The target is an AsnC family transcriptional regulator from Natrialbaceae.

Target sequence: MSNTSTQVRKLDALDLEILAVLTNNPLWKQKLYETLGKKSIQTIGRRVNDLQDGDLLASCILSPNSLNRDLVIGYKTTDRGRTALEQHHICQAAGCGKIVVDGEDHVHEFTTAADYFDTDTTD

Starting minibinder sequence: PLKETIKVFKEMAKDFSEEEKKRGIELIYDLDKVLSKEDMEILLEVAKLVKEKMNPKQRKNVMYLLIDAYDDGGVKDIRNIIKQLKEMLQ

Predicted starting complex, target first:
């Protein structure tokens, strides 16, 4: 079965972190891998592709003017991907990592994935 | 738009190696098999813009960028990328 029918509700912590990072600034796969500092480049690449299939990420061209380099393929979080970040909530208890989606009874005991990962990307 | 795209590619790739020319032509044929006629017209427009506005090094970069986009992301990725290239180069 292809990933063309992937639903927002199947996102794990790595997916959400990728969406959060790419909301702030489009990046190419190698730079995303370096920014996350976890998993392999191959794992990150597969997750990016899966998120694209679900329309949570879109590819874009990064201009070499800012990098003084040739054109490269980058990725950015779509409006649907930003919605997913707002709909997913992560338990803040150490070691828990439970993820819940809007409409579940436990949403008030959690923080949104957008807010959770924002503390990881703020100055 | 296939014949015209091949013609434009050959003109812009005159300084490419024989292997590079072969890869570019193979890409165009592969894309013709999977892209709509409408998307192939966009590819033709991109090829013309690349020929008009880019030097040989930049032309090679675009070719490999499209190869990578197609190999990694398939039809959806390549369609999105050719539209963005057109916007950037107009």
């Amino acid at each position: 079965m292809s990933n063309t029918s992937t639903q927002v509700r199947k996102l794990d912590a790595l997916d959400l972190e990728i969406l959060a990072v790419l909301t702030n600034n489009p990046l190419w796969k190698q730079k995303l891998y370096e920014t996350l500092g976890k998993k392999s480049i191959q794992t990150i690449g597969r997750r990016v592709n899966d998120l694209q299939d679900g329309d949570l990420l879109a590819s874009c061209i990064l201009s070499p003017n800012s990098l003084n380099r040739d054109l490269v393929i980058g990725y950015k979080t779509t409006d649907r991907g930003r919605t997913a970040l707002e709909q997913h909530h992560i338990c803040q208890a150490a070691g828990c990592g439970k993820i819940v989606v809007d409409g579940e009874d436990h949403v008030h005991e959690f923080t949104t994935a957008a807010d959770y990962f924002d503390t990881d990307t703020t100055d | 738009p296939l014949k015209e795209t091949i013609k434009v590619f050959k003109e812009m790739a005159k300084d490419f190696s024989e292997e590079e020319k072969k890869r570019g032509i193979e890409l165009i044929y592969d894309l013709d098999k999977v892209l709509s006629k409408e998307d192939m017209e966009i590819l033709l427009e991109v090829a013309k813009l690349v020929k008009e506005k880019m030097n040989p090094k930049q032309r090679k970069n675009v070719m490999y960028l499209l190869i990578d986009a197609y190999d990694d992301g398939g039809v959806k990725d390549i369609r999105n990328i050719i539209k963005q290239l057109k916007e950037m180069l107009q």

All structures and mutation effects described here are computed predictions, not measurements.

## Mutant 1

What does Lys57Arg + Asp77Ser do to the starting binder?

Predicted affinity rises, and this mutant becomes the running best. Lys57, on binder helix 4, only grazes target Asp70, whereas arginine forms a salt bridge with it and a hydrogen bond to the backbone of target Asn68. On binder helix 5, Ser77 keeps the aspartate's hydrogen bond to target Ser59 but loses the one to target Gln52. The new charge pair may help, but neither mutation is tested alone.

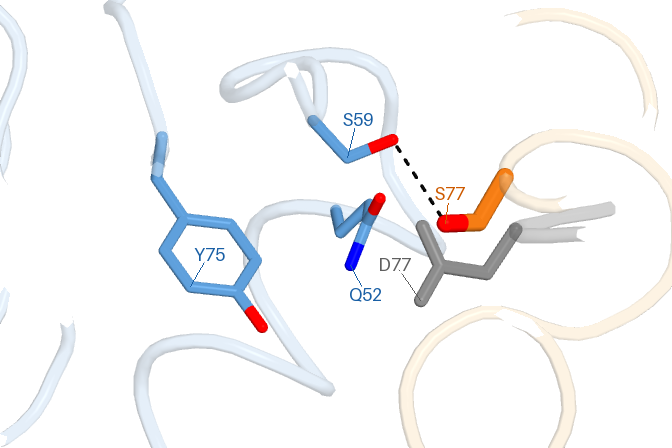
Asp77Ser, with the old side chain in gray, the new one in orange, and target Gln52, Ser59 and Tyr75 in blue. Dashes in these pictures mark polar contacts in a single prediction; the text counts only contacts that most of the models share.

## Mutant 2

How does Asn80Leu, on binder helix 5, compare with the running best?

It outperforms it by a wide margin in silico and is carried forward. In the running best, Asn80 makes only slight contact with target Ser59, and leucine lightly touches target Ala58 and Ser59. Such faint contacts do not explain so large a gain. Leucine may stabilize the helix, or be easier than an amide to shield from water beside the target strand.

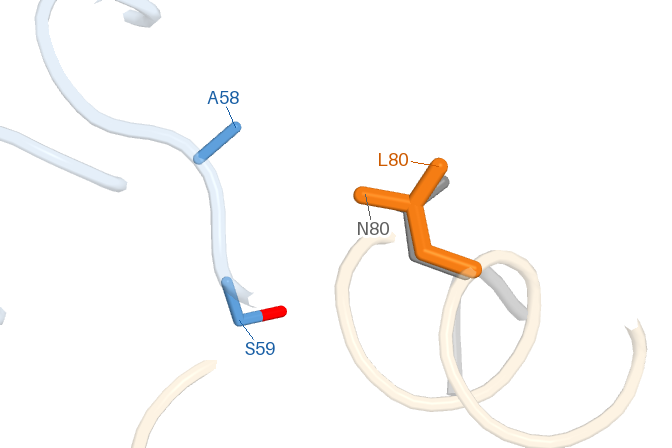
Asn80Leu beside target Ala58 and Ser59.

## Mutant 3

What follows from Leu65Phe + Leu80Met?

Predicted affinity falls steeply, so both leucines stay. Leu65, on binder helix 4, nestles against a hydrophobic patch of target Ile61, Leu71, Val72 and Ile73, while binder Leu80 brushes target Ala58 and Ser59. The mutant cannot be placed reliably on the target. Crowding at the patch is plausible, but this pair does not separate the two mutations.

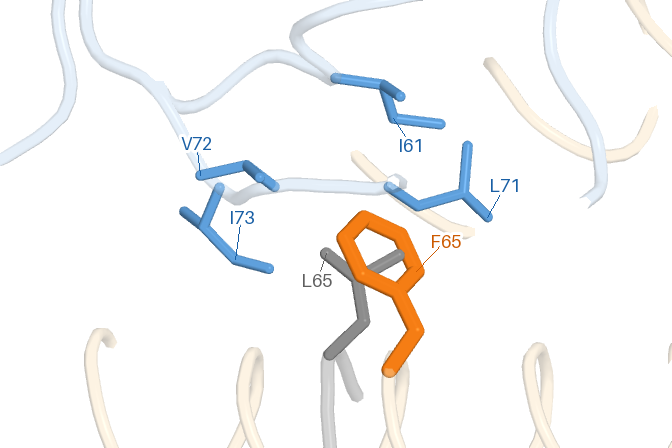
Leu65Phe with target Ile61, Leu71, Val72 and Ile73.

## Mutant 4

What is the effect of Gln84Phe, on binder helix 5?

It is predicted to be highly damaging and is dropped. Gln84 lies against target Ile61 and hydrogen-bonds to its backbone. With phenylalanine, no trustworthy model of the complex emerges. The ring cannot supply that hydrogen bond, which suggests that the exposed target backbone needs a polar partner.

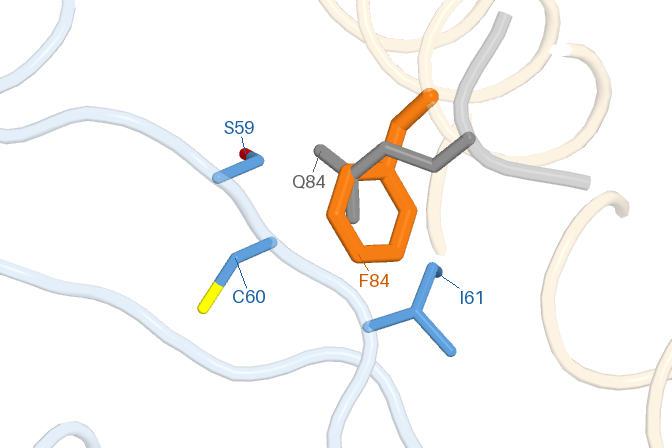
Gln84Phe near target Ser59, Cys60 and Ile61.

## Mutant 5

How does the binder fare with Ser77Leu?

The predicted effect is strongly negative, and serine stays. Its hydrogen bond to target Ser59 gives way to a glancing contact. Binder Ala69 also loses touch with target Ile73, and binder Lys76 loses its salt bridge to target Asp55 and its hydrogen bond to the backbone of target Asp53. A bulky nonpolar group seems to push this region out of position.

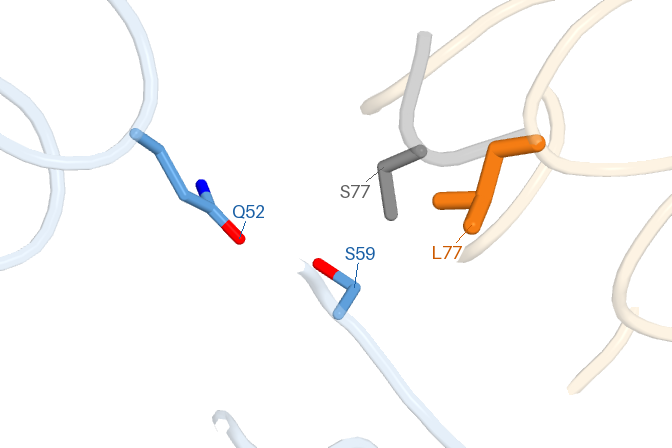
Ser77Leu next to target Gln52 and Ser59.

## Mutant 6

What happens with Asn61Tyr, on binder helix 4?

The mutant badly underperforms in silico and is set aside. Asn61 rests against target Asp70 and hydrogen-bonds to the backbone of target Leu71. With tyrosine, the binder's placement becomes uncertain. A short amide can reach backbone at close range, where a long aromatic side chain probably cannot fit.

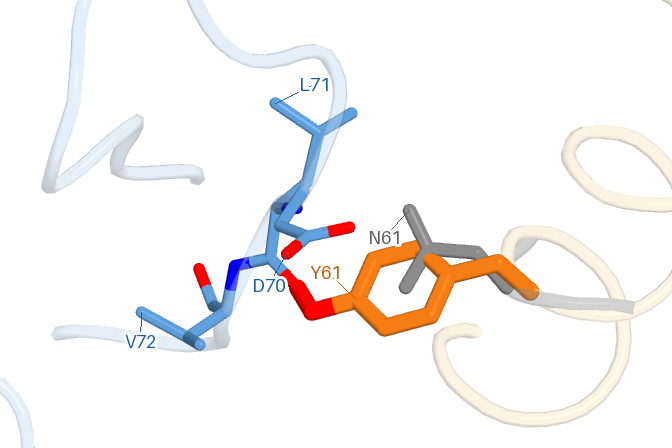
Asn61Tyr with target Asp70, Leu71 and Val72.

## Mutant 7

Where does Asp68Ser + Gln84Ser leave the design?

Predicted affinity falls, and neither mutation is kept. Position 68, on binder helix 4, only skims target Ile73 with either residue. Binder Ser84 still contacts target Ile61 but lacks glutamine's hydrogen bond to its backbone, and binder Lys76 loses its bond to the backbone of target Asp53. Serine may be too short at position 84, though a cost at position 68 cannot be excluded.

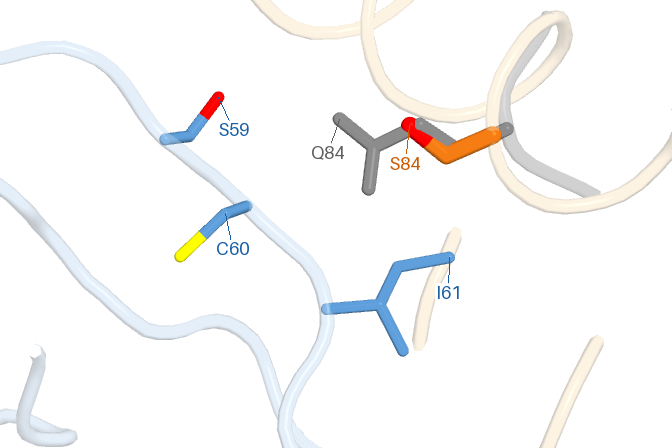
Gln84Ser beside target Ser59, Cys60 and Ile61.

## Mutant 8

What comes of Ala69Leu + Leu85Phe?

The pair is predicted to be severely deleterious and is discarded. Ala69, on binder helix 4, sits against target Ile73, and Leu85, on binder helix 5, against target Ile61. The mutant yields no dependable bound arrangement. Both mutations add bulk where the surfaces already meet, so either or both could overfill the interface.

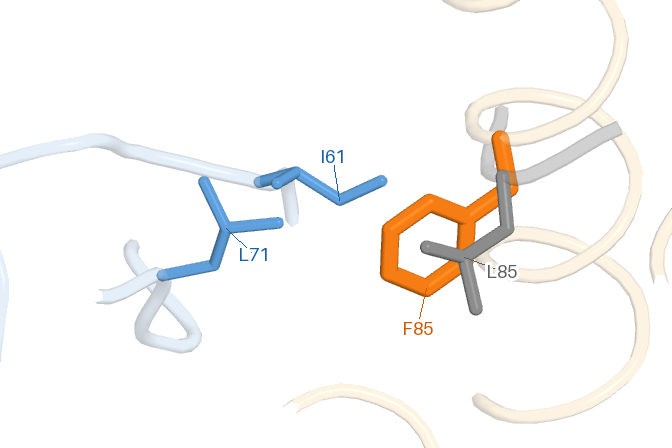
Leu85Phe near target Ile61 and Leu71.

## Mutant 9

How does Ala69Lys affect the binder?

Predicted affinity falls sharply, so alanine remains. Its methyl group meets target Ile73, whereas the lysine mutant has no reliable placement from which to read contacts. A long, charged side chain is probably a poor match for a close, nonpolar contact.

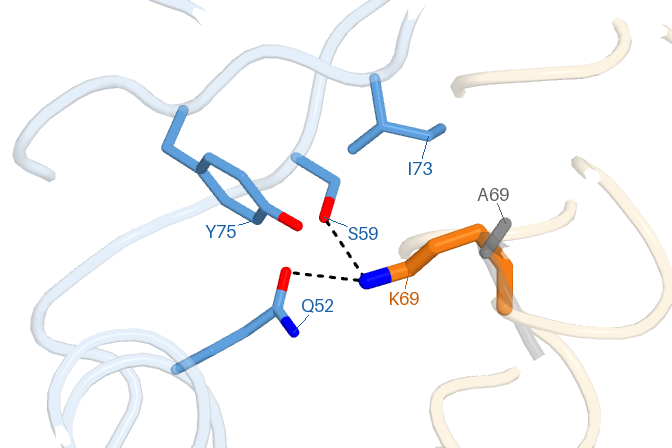
Ala69Lys with target Gln52, Ser59, Ile73 and Tyr75.

## Mutant 10

What results from Asp72His, on binder helix 4?

The mutation is predicted to be roughly neutral, and the running best keeps aspartate. Asp72 forms a salt bridge with target Lys29 and a hydrogen bond with target Tyr75. Histidine gives these up to lean on target Asn49, while binder Asp68 settles against target Ile73. The new packing may offset the loss, or the polar contacts may contribute little.

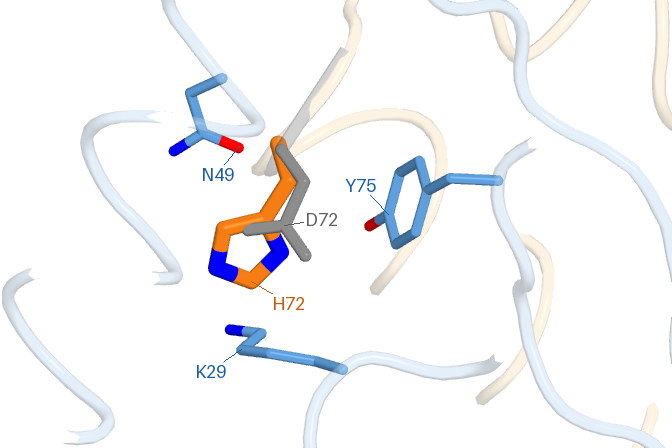
Asp72His among target Lys29, Asn49 and Tyr75.

## Mutant 11

How does Ser77Asn compare with the running best?

It underperforms in silico and is not adopted. Both serine and asparagine hydrogen-bond to target Ser59, so the contacts do not account for the difference. The larger amide may simply be harder to accommodate.

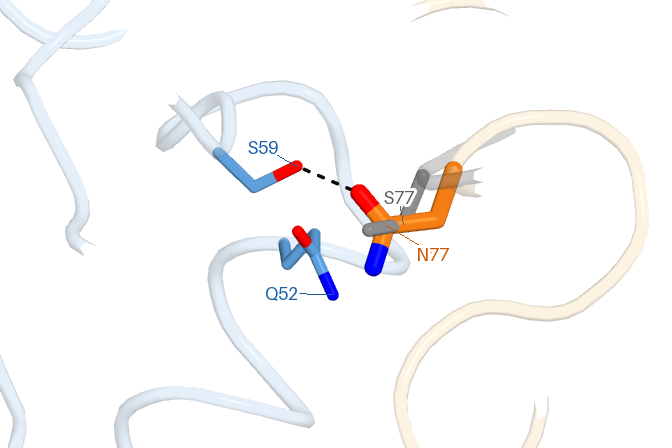
Ser77Asn beside target Gln52 and Ser59.

## Mutant 12

What does Ser77Ile do at the same binder position?

It is predicted to be very damaging, and serine is retained. Isoleucine presses against target Gln52 and Ser59 but cannot make serine's hydrogen bond to the latter. Binder Lys76 also loses its bond to the backbone of target Asp53. Nonpolar contact with these polar residues appears to be a poor exchange for hydrogen bonding.

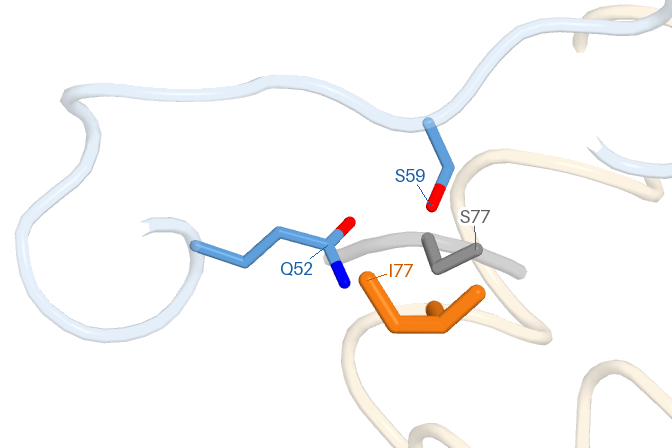
Ser77Ile with target Gln52 and Ser59.

## Mutant 13

What happens when Leu65Phe is made alone?

The predicted effect is large and negative, so leucine stays. Its fit against target Ile61, Leu71, Val72 and Ile73 gives way to an uncertain complex. This mutation is therefore enough to cause a loss like that of mutant 3, although the effect of Leu80Met remains unknown. The patch seems to select for shape as well as hydrophobicity.

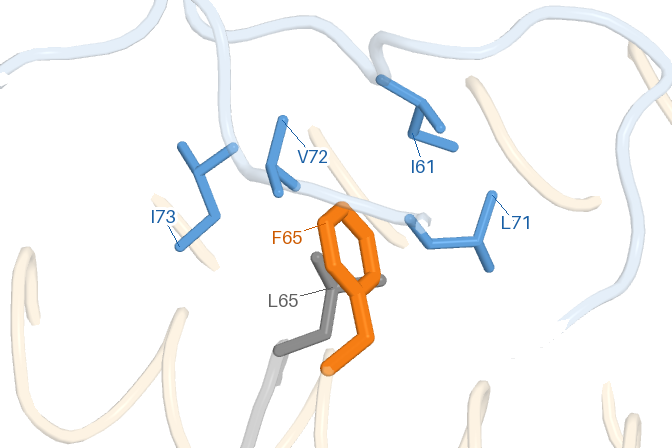
Leu65Phe among target Ile61, Leu71, Val72 and Ile73.

## Mutant 14

How does the design respond to Ile81Phe, on binder helix 5?

Predicted affinity falls a long way, and the mutation is dropped. Ile81 spans target Ser59, Cys60, Ile61 and Ile73, while the phenylalanine mutant cannot be positioned with confidence. A compact, branched side chain probably fits these strands in a way that a broad, rigid ring cannot.

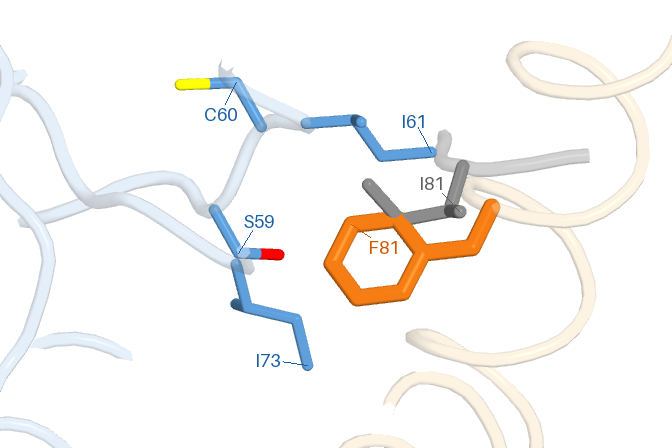
Ile81Phe with target Ser59, Cys60, Ile61 and Ile73.

## Mutant 15

What is the outcome of Gln84Leu?

This mutant greatly underperforms in silico, leaving glutamine in place. No credible complex is predicted. Leucine could in principle mimic glutamine's contact with target Ile61, but not its hydrogen bond to the backbone. Together with the phenylalanine and serine mutants, this suggests that binder position 84 needs both reach and a polar tip.

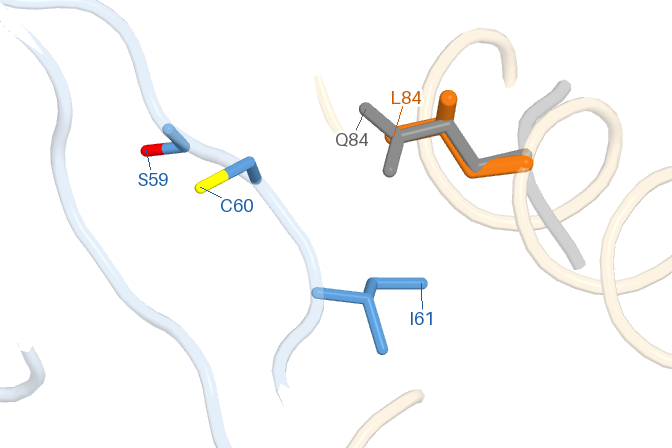
Gln84Leu near target Ser59, Cys60 and Ile61.

## Mutant 16

What does Leu85Arg do to the binder?

It is predicted to be strongly deleterious and is not kept. Leu85 makes a hydrophobic contact with target Ile61, and with arginine the binding arrangement is unresolved. A likely cost is that of burying a charge against a nonpolar side chain, though the added length may also matter.

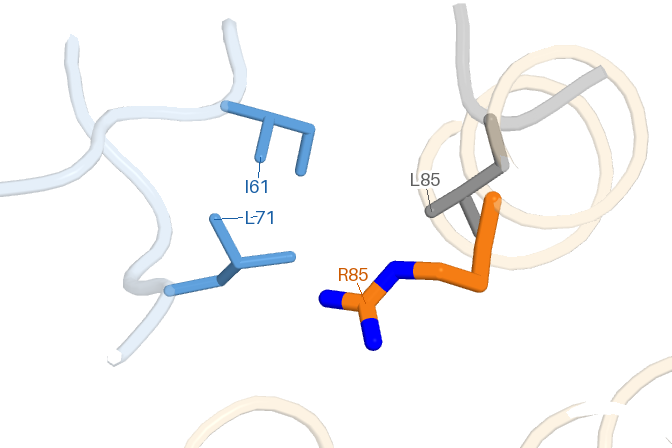
Leu85Arg beside target Ile61 and Leu71.

## Mutant 17

How does Ser77Thr fare?

The predicted effect is negative, so the running best stands. Threonine retains a hydroxyl, yet it only brushes target Gln52 and Ser59, without serine's hydrogen bond. The bond from binder Lys76 to the backbone of target Asp53 also disappears. The extra methyl group may keep the hydroxyl from lining up.

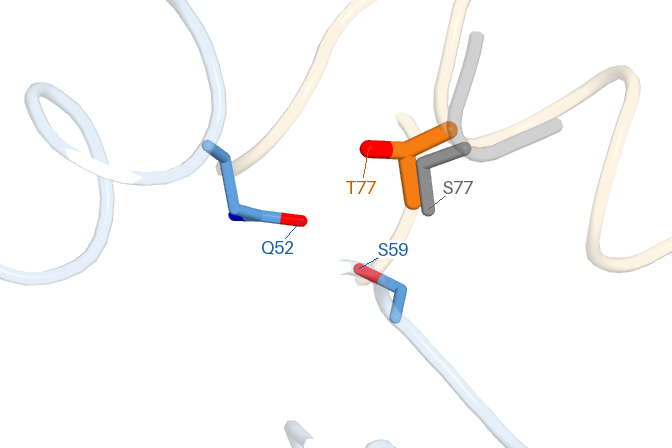
Ser77Thr next to target Gln52 and Ser59.

## Mutant 18

What follows from Asp68Glu, on binder helix 4?

The mutation is predicted to be beneficial and joins the running best. Aspartate scarcely reaches target Ile73, whereas glutamate rests against it, and binder Asp72 gains contact with target Asn49. The extra methylene probably supplies reach and nonpolar surface while preserving the charge.

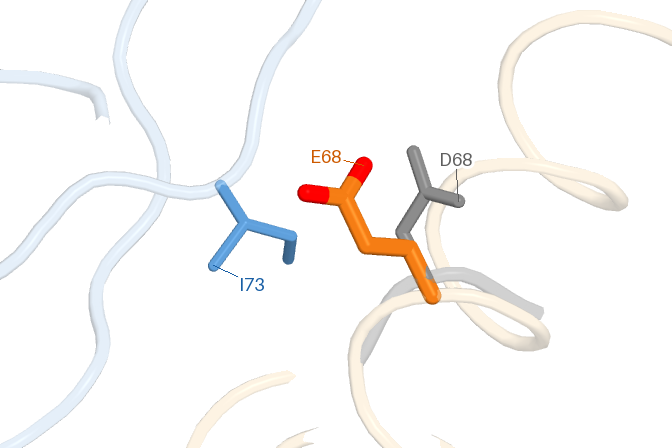
Asp68Glu beside target Ile73.

## The resulting design

Mutant 18 is the best overall. It carries Lys57Arg + Asp68Glu + Asp77Ser + Asn80Leu and far outperforms the starting binder in silico.

Final sequence: PLKETIKVFKEMAKDFSEEEKKRGIELIYDLDKVLSKEDMEILLEVAKLVKEKMNPRQRKNVMYLLIEAYDDGGVKSIRLIIKQLKEMLQ

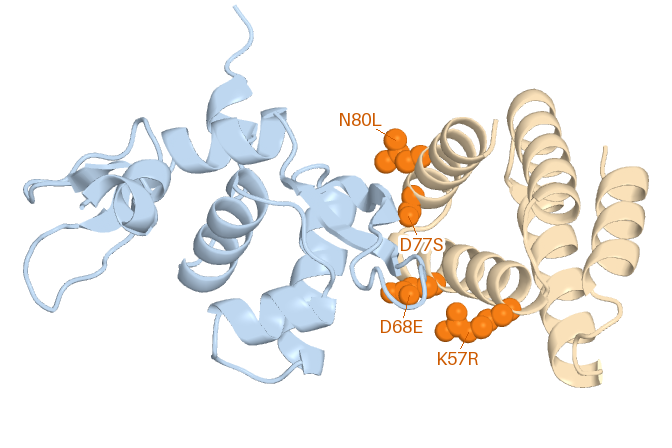
The final complex, with the target in pale blue, the binder in pale orange, and side chains that differ from the start as orange spheres.

## What this target wants

The predictions favor a binder whose helices 4 and 5 cover target Ile61, Leu71, Val72 and Ile73 with closely fitting, nonaromatic hydrophobic side chains. Binder Leu65 and Ile81 form the center, flanked by Leu85, Met88 and a small Ala69. Nearby, leucine is favored over asparagine at binder position 80, and glutamate over aspartate at 68.

They also favor polar side chains of matching length: binder Asn61 and Gln84 bond to the backbone of target Leu71 and Ile61, respectively, and a small Ser77 bonds to target Ser59. Binder Arg57, Asp72 and Lys76 pair with target Asp70, Lys29 and Asp55, in that order, although histidine is predicted to be tolerated at binder position 72.

On the binder, the predictions argue against aromatic rings at positions 61, 65 and 81, long positively charged side chains at 69 and 85, nonpolar replacements at 84, and side chains larger than serine at 77, especially hydrophobic ones.